# Shaping a minibinder against a clostridial DUF5659 protein

The binder covers a surface built from helices, strands and loops, where exposed aromatic rings lie among charged side chains. This surface belongs to a DUF5659 domain-containing protein from Clostridium, and the sequence shown may be just one domain of it.

Target: MILKEHISILSKNKITWLRINGIKEVDKKIIHKKDKNFVAYIYTATKELKDVLLEYKYNGNLQDFIRSFKEVNFEMSSYLIDKRERNI

Starting minibinder, 91 residues: DLNDFDYSDLTEDDLDYMARVLLEKARNDPEKRRAYNALHSALIGFVKGGASAEQALAALDAAKKKYPKVAKSGNFKRLYNAIERFVLLQQ

The binder's opening loop and helix 1 lie against target residues S11 to N13 and the helix bearing K70 and F74. Its helix 5 reaches from target I81 to the strands carrying K33, K36 and F38. All structures and outcomes here come from computational prediction, not measurement. Edited positions always belong to the binder, and the starting design is the first lead.

## 1. Positions 10 and 89

The edits are L to M at position 10, which rests against target K70, and L to I at position 89, which contacts target L10 and F38.

In silico, affinity is on par with the current lead, which stays. M10 only grazes K70, while I89 keeps both partners. Both swaps preserve hydrophobic character and approximate size, which probably explains the tolerance.

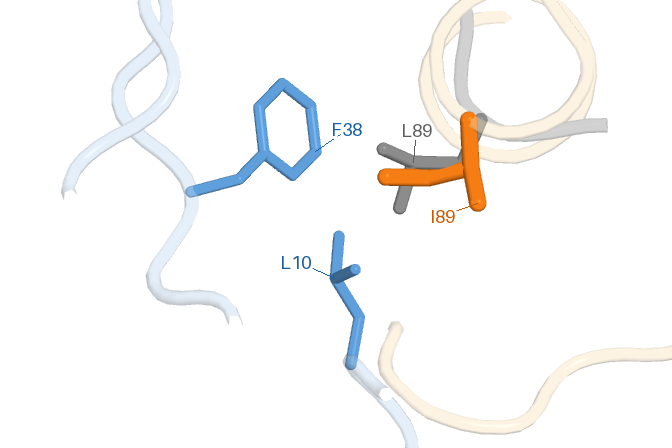
L to I at position 89 beside target L10 and F38, with the old side chain gray, the new one orange and target residues blue. Only one of the repeated predictions is pictured each time, with dashes for its possible hydrogen bonds; the text goes by what most predictions agree on, which may be fewer bonds.

## 2. Positions 74 and 88

This design changes G to K at position 74, whose backbone hydrogen-bonds to target E85, and L to F at position 88, which lies against target K33, K36 and F38.

With these edits, the binder appears to underperform the current lead. K74 reaches target I81 but loses the backbone bond and sits near the like-charged R84. F88 keeps only its packing against K33. Either repulsion or a poorly fitting ring could be responsible.

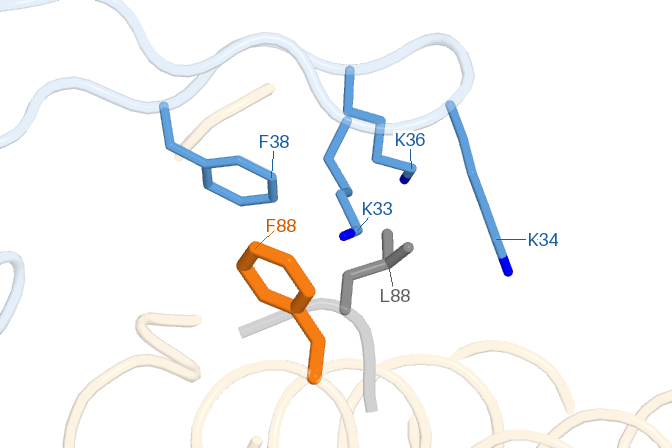
L to F at position 88, with target K33, K34, K36 and F38.

## 3. Positions 9 and 84

The edits are D to F at position 9 and E to Q at position 84. D9 hydrogen-bonds to target S11, K12, N13 and K70, while E84 forms salt bridges with target K34 and K36.

Versus the current lead, this variant is probably the weaker binder. F9 merely leans on S11, and Q84 touches K36 without a salt bridge. A phenyl ring cannot replace aspartate's hydrogen bonds, a plausible cause, although the second edit clouds the comparison.

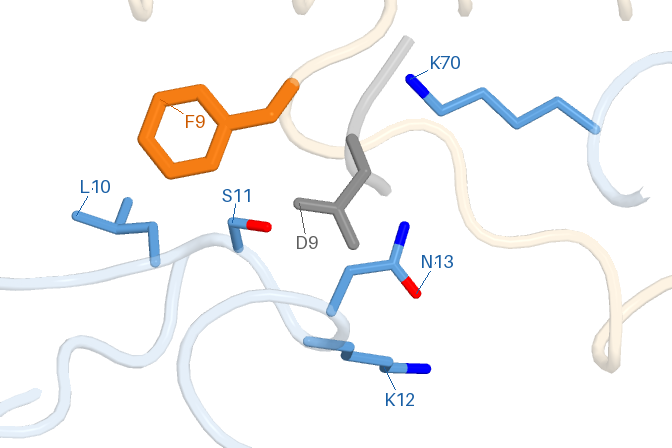
D to F at position 9, with target L10, S11, K12, N13 and K70.

## 4. Position 89

The single edit is L to F at position 89, where leucine contacts target L10 and F38.

Predicted affinity declines relative to the current lead. F89 adds contacts with target I31 and K33, but neighboring binder L88 loses F38. Since isoleucine seems tolerated here, the ring may be too bulky, gaining contacts at its neighbor's expense.

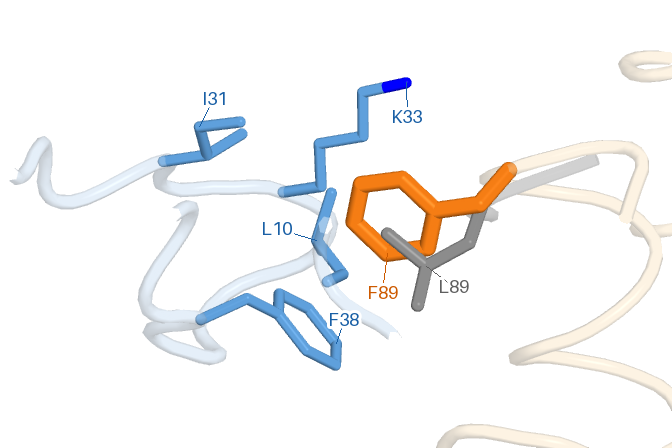
L to F at position 89, with target L10, I31, K33 and F38.

## 5. Positions 6 and 14

This design makes D to E at position 6 and D to S at position 14. The aspartates form salt bridges with target K12 and K70, respectively.

With both edits, the binder appears to fall far short of the current lead. E6 only brushes target N73, and S14 has no stable partner. Losing both bridges is the likely cause. Glutamate keeps the charge, but its extra length need not preserve the geometry.

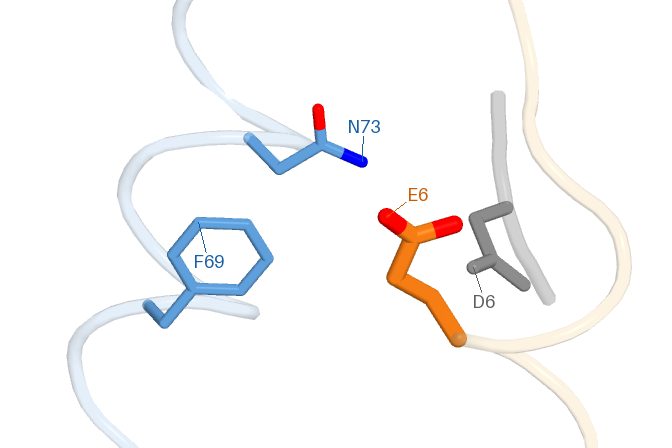
D to E at position 6 near target F69 and N73, with the old binder overlaid on the new pose.

## 6. Positions 10 and 84

The edits are L to Q at position 10, beside target K70, and E to L at position 84, the partner of target K34 and K36.

Versus the current lead, this variant is probably a far weaker binder. Its placement on the target is too uncertain to read contacts from. Making a hydrophobic position polar and a charged position hydrophobic could each do harm.

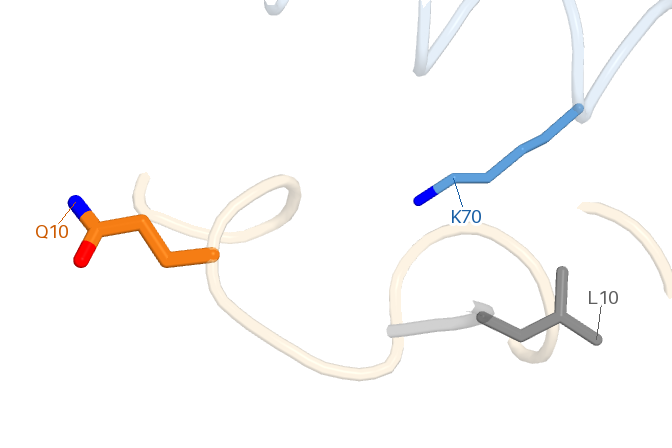
L to Q at position 10 near target K70, with the variant overlaid on the earlier design's pose.

## 7. Position 21

The edit is V to E at position 21, where valine sits against target F74.

In silico, affinity improves, and this design becomes the current lead. E21 still contacts F74 and forms no salt bridge with the target. Elsewhere, the binder's opening loop gains contacts with target K12, N73 and L80, while binder Y17 and N75 each lose a hydrogen bond. The benefit may be indirect, as the local contacts do not explain it.

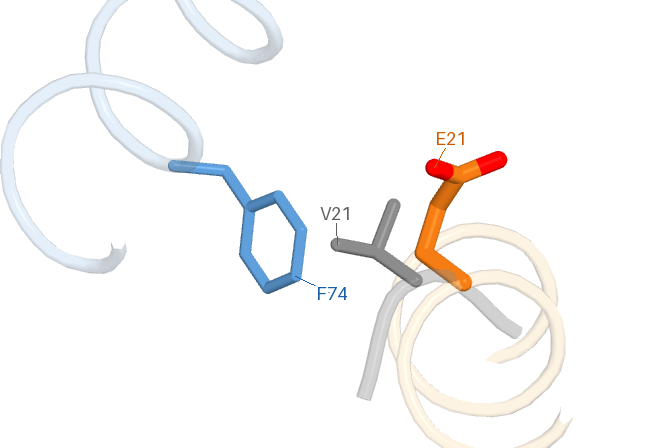
V to E at position 21, with target F74.

## 8. Positions 14 and 25

This design changes D to E at position 14 and K to E at position 25. The old residues form salt bridges with target K70 and D82, respectively.

With these edits, the binder appears to underperform the current lead by a wide margin, and no reliable pose emerges. Reversing the charge opposite D82 plausibly creates repulsion, though the longer acid at position 14 may also contribute.

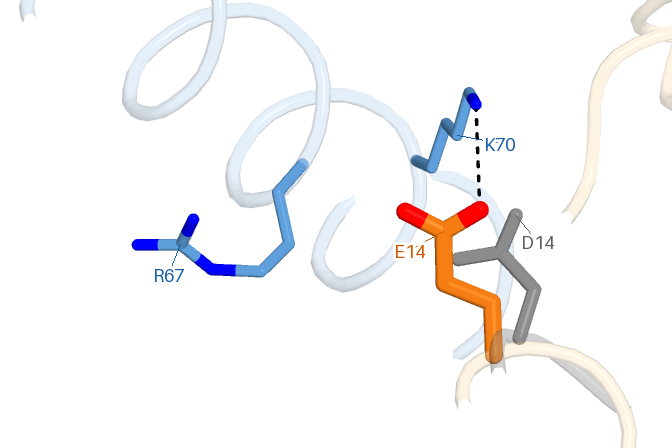
D to E at position 14, with target R67 and K70.

## 9. Position 5

The edit is F to M at position 5, whose ring lies against target N73, F74 and S77.

Versus the current lead, the variant is probably the weaker binder. M5 only skims N73 and F74, and nearby binder D4, D6 and S8 each lose a contact, although D6 gains packing against target K12. A broad, rigid ring probably seats this loop better than a flexible chain.

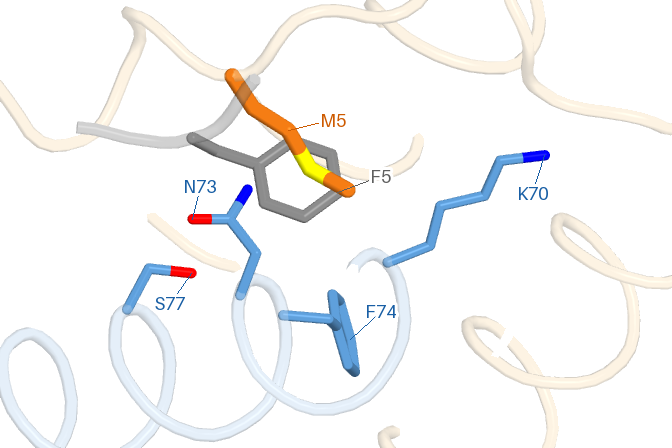
F to M at position 5, with target K70, N73, F74 and S77.

## 10. Position 10

The edit is L to Y at position 10, which in the current lead only lightly touches target K70.

Computed affinity declines. Y10 makes fuller contact with K70, and two hydrogen bonds return elsewhere, but binder F5 loses target F74, and D4 and D6 also lose contacts. The larger side chain may push the opening loop out of place.

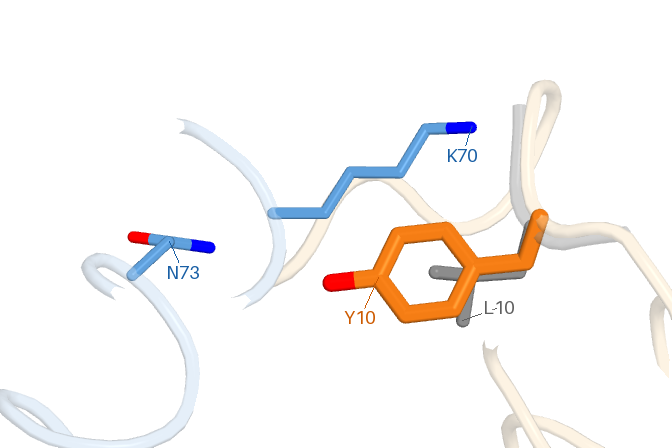
L to Y at position 10, with target K70 and N73.

## 11. Positions 1 and 85

The edits are D to N at position 1, which grazes target R84, and R to E at position 85, which rests on target F38.

With this pair, the binder appears to underperform the current lead. E85 keeps F38 and adds a salt bridge to target K36, but N1 has no lasting contact and the opening loop loses several others. Those losses may outweigh the new bridge.

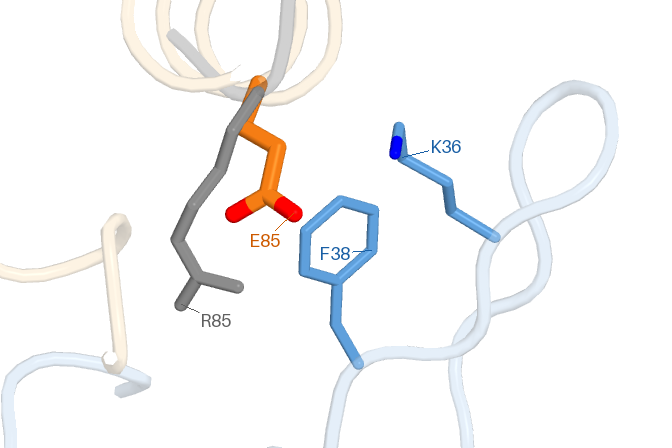
R to E at position 85, with target K36 and F38.

## 12. Position 84

E to Q at position 84 now comes alone. In the current lead, this glutamate forms a salt bridge with target K36.

The variant is probably as good a binder as the current lead, which stays. Q84 hardly touches K36, so the bridge seems dispensable, perhaps because water competes for exposed charges. This points toward position 9 as the trouble in design 3, although the lead has changed since.

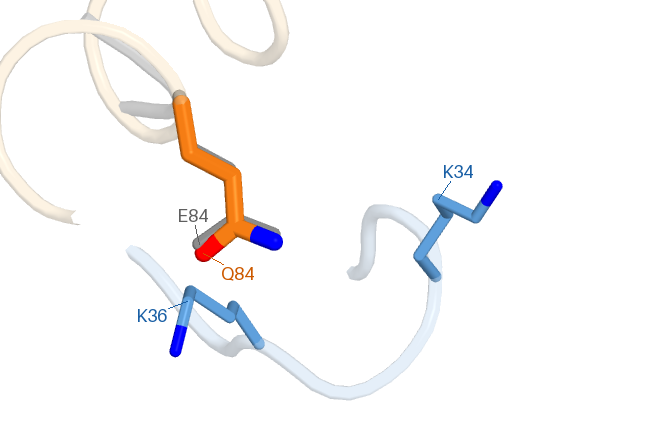
E to Q at position 84, with target K34 and K36.

## 13. Positions 18 and 21

This design makes M to F at position 18 and E to A at position 21. Both old residues contact target F74.

In silico, affinity declines relative to the current lead. Both new residues still reach F74, but the loop contacts gained in design 7 disappear. That fits an indirect role for E21, though crowding by F18 is also possible.

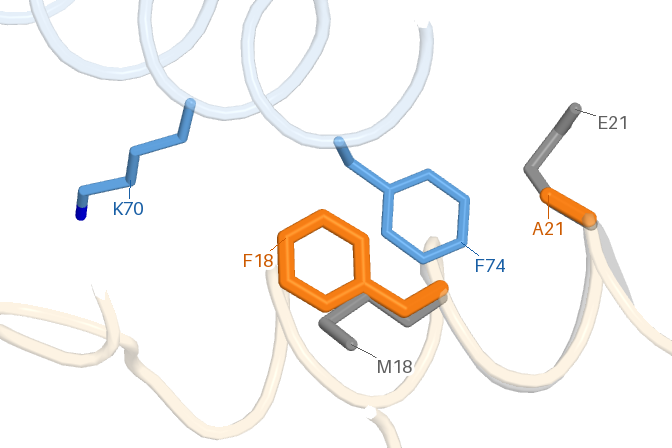
M to F at position 18 and E to A at position 21, with target K70 and F74.

## 14. Positions 2 and 78

The edits are L to E at position 2 and R to L at position 78. L2 brushes target I81 and R84. R78 lies against target F74, S77, S78 and I81, hydrogen-bonding to the first three.

With these edits, the binder appears to outbind the current lead and takes its place. E2 and binder D1 both form salt bridges with R84, while L78 keeps the packing without the hydrogen bonds. Acids suit the arginine, and leucine may fill the partly hydrophobic patch without the cost of burying a charge. Neither edit can be credited alone.

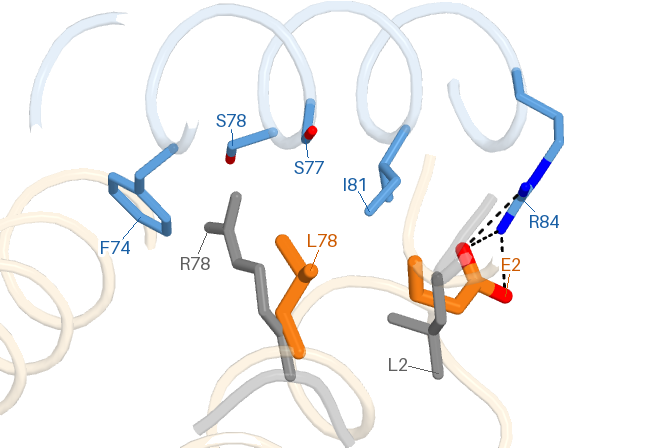
R to L at position 78 and L to E at position 2, with target F74, S77, S78, I81 and R84.

## 15. Positions 21 and 89

The edits are E to K at position 21, against target F74, and L to I at position 89, against target L10 and F38.

Versus the current lead, this variant is probably an equally good binder, and neither edit is kept. Both positions retain their partners. Tolerance of the charge reversal suggests that a long, polar-tipped side chain matters more at position 21 than the sign of its charge.

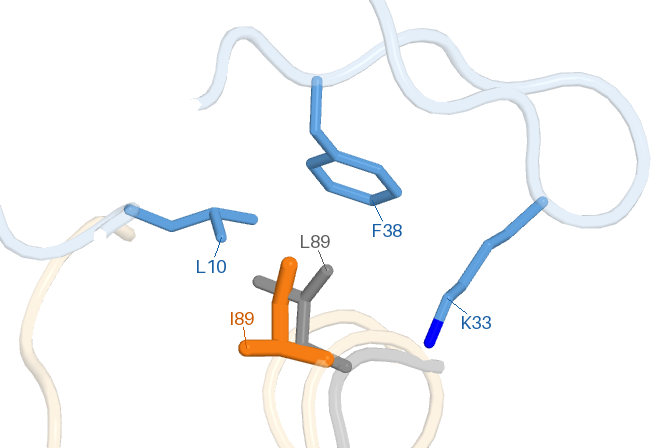
L to I at position 89, with target L10, K33 and F38.

## 16. Position 10

The edit is L to A at position 10, where leucine makes only glancing contact with target K70.

Predicted affinity declines relative to the current lead. A10 has no persistent target contact, and binder L89 loses target L10. With methionine apparently tolerated and tyrosine disfavored, this position probably needs a medium-sized hydrophobic residue to support the binder's own shape.

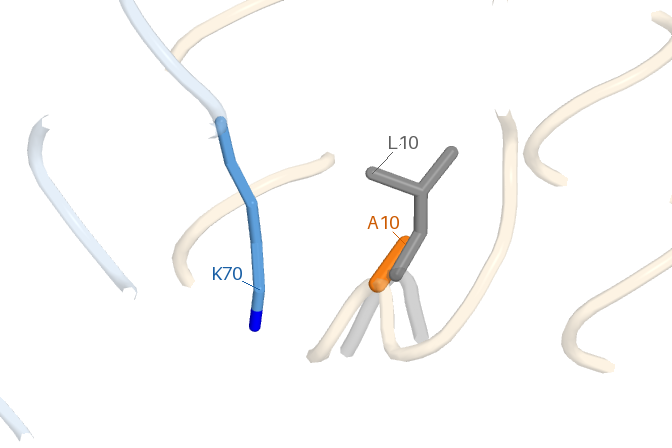
L to A at position 10, with target K70.

## 17. Position 85

R to E at position 85 now comes alone, replacing the arginine that rests on target F38.

With this edit, the binder appears to match the current lead, which stays. E85 keeps F38 but forms no bridge to K36 this time, and binder L89 loses target L10. Either side chain can probably offer its carbon stem to the ring. This casts suspicion on position 1 in design 11, albeit on a different lead.

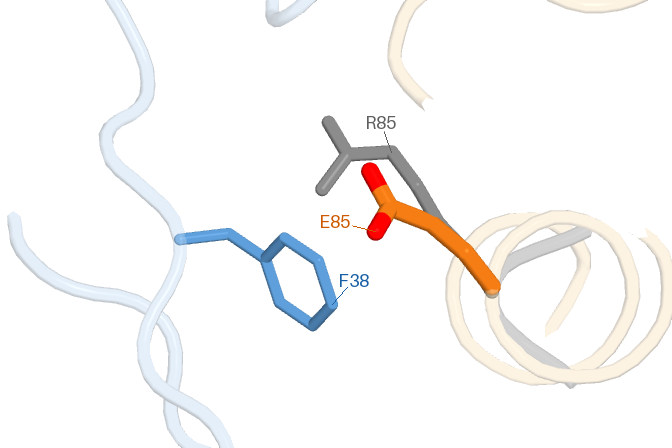
R to E at position 85, with target F38.

## The resulting binder

The best overall is design 14, carrying L to E at position 2, V to E at position 21 and R to L at position 78. Its interface is modelled with confidence, and it is predicted to bind far better than the starting design.

Final sequence: DENDFDYSDLTEDDLDYMARELLEKARNDPEKRRAYNALHSALIGFVKGGASAEQALAALDAAKKKYPKVAKSGNFKLLYNAIERFVLLQQ

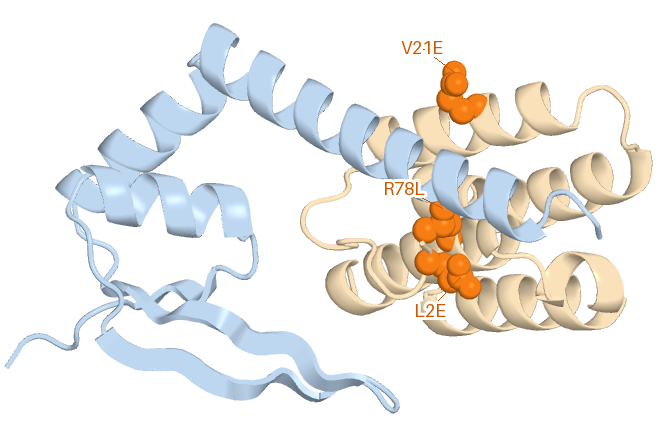
The final complex, with the target pale blue, the binder pale orange and side chains that differ from the start as orange spheres.

## What this target wants from a binder

The predictions favor close packing around target F74, supplied by binder F5, Y17, M18, L22 and L78, with a long, polar-tipped residue at position 21. Around this center they favor complementary charges: D6 for target K12, D14 for target K70, K25 for target D82, and acids at positions 1 and 2 for target R84. Binder D9 supplies hydrogen bonds to target S11 through N13. Support for these polar positions, and for L78, comes from paired edits, so individual contributions remain uncertain.

Near target F38, the predictions favor leucine at position 88 and leucine or isoleucine at 89, while charge at 84 and 85 seems negotiable. Position 10 does best with leucine or perhaps methionine. The changes to avoid are rings at positions 10 and 89, alanine at 10, loss of the ring at 5 and, more tentatively, rings at 9 and 88, lysine at 74, and disruption of the salt bridges made by 6, 14 and 25.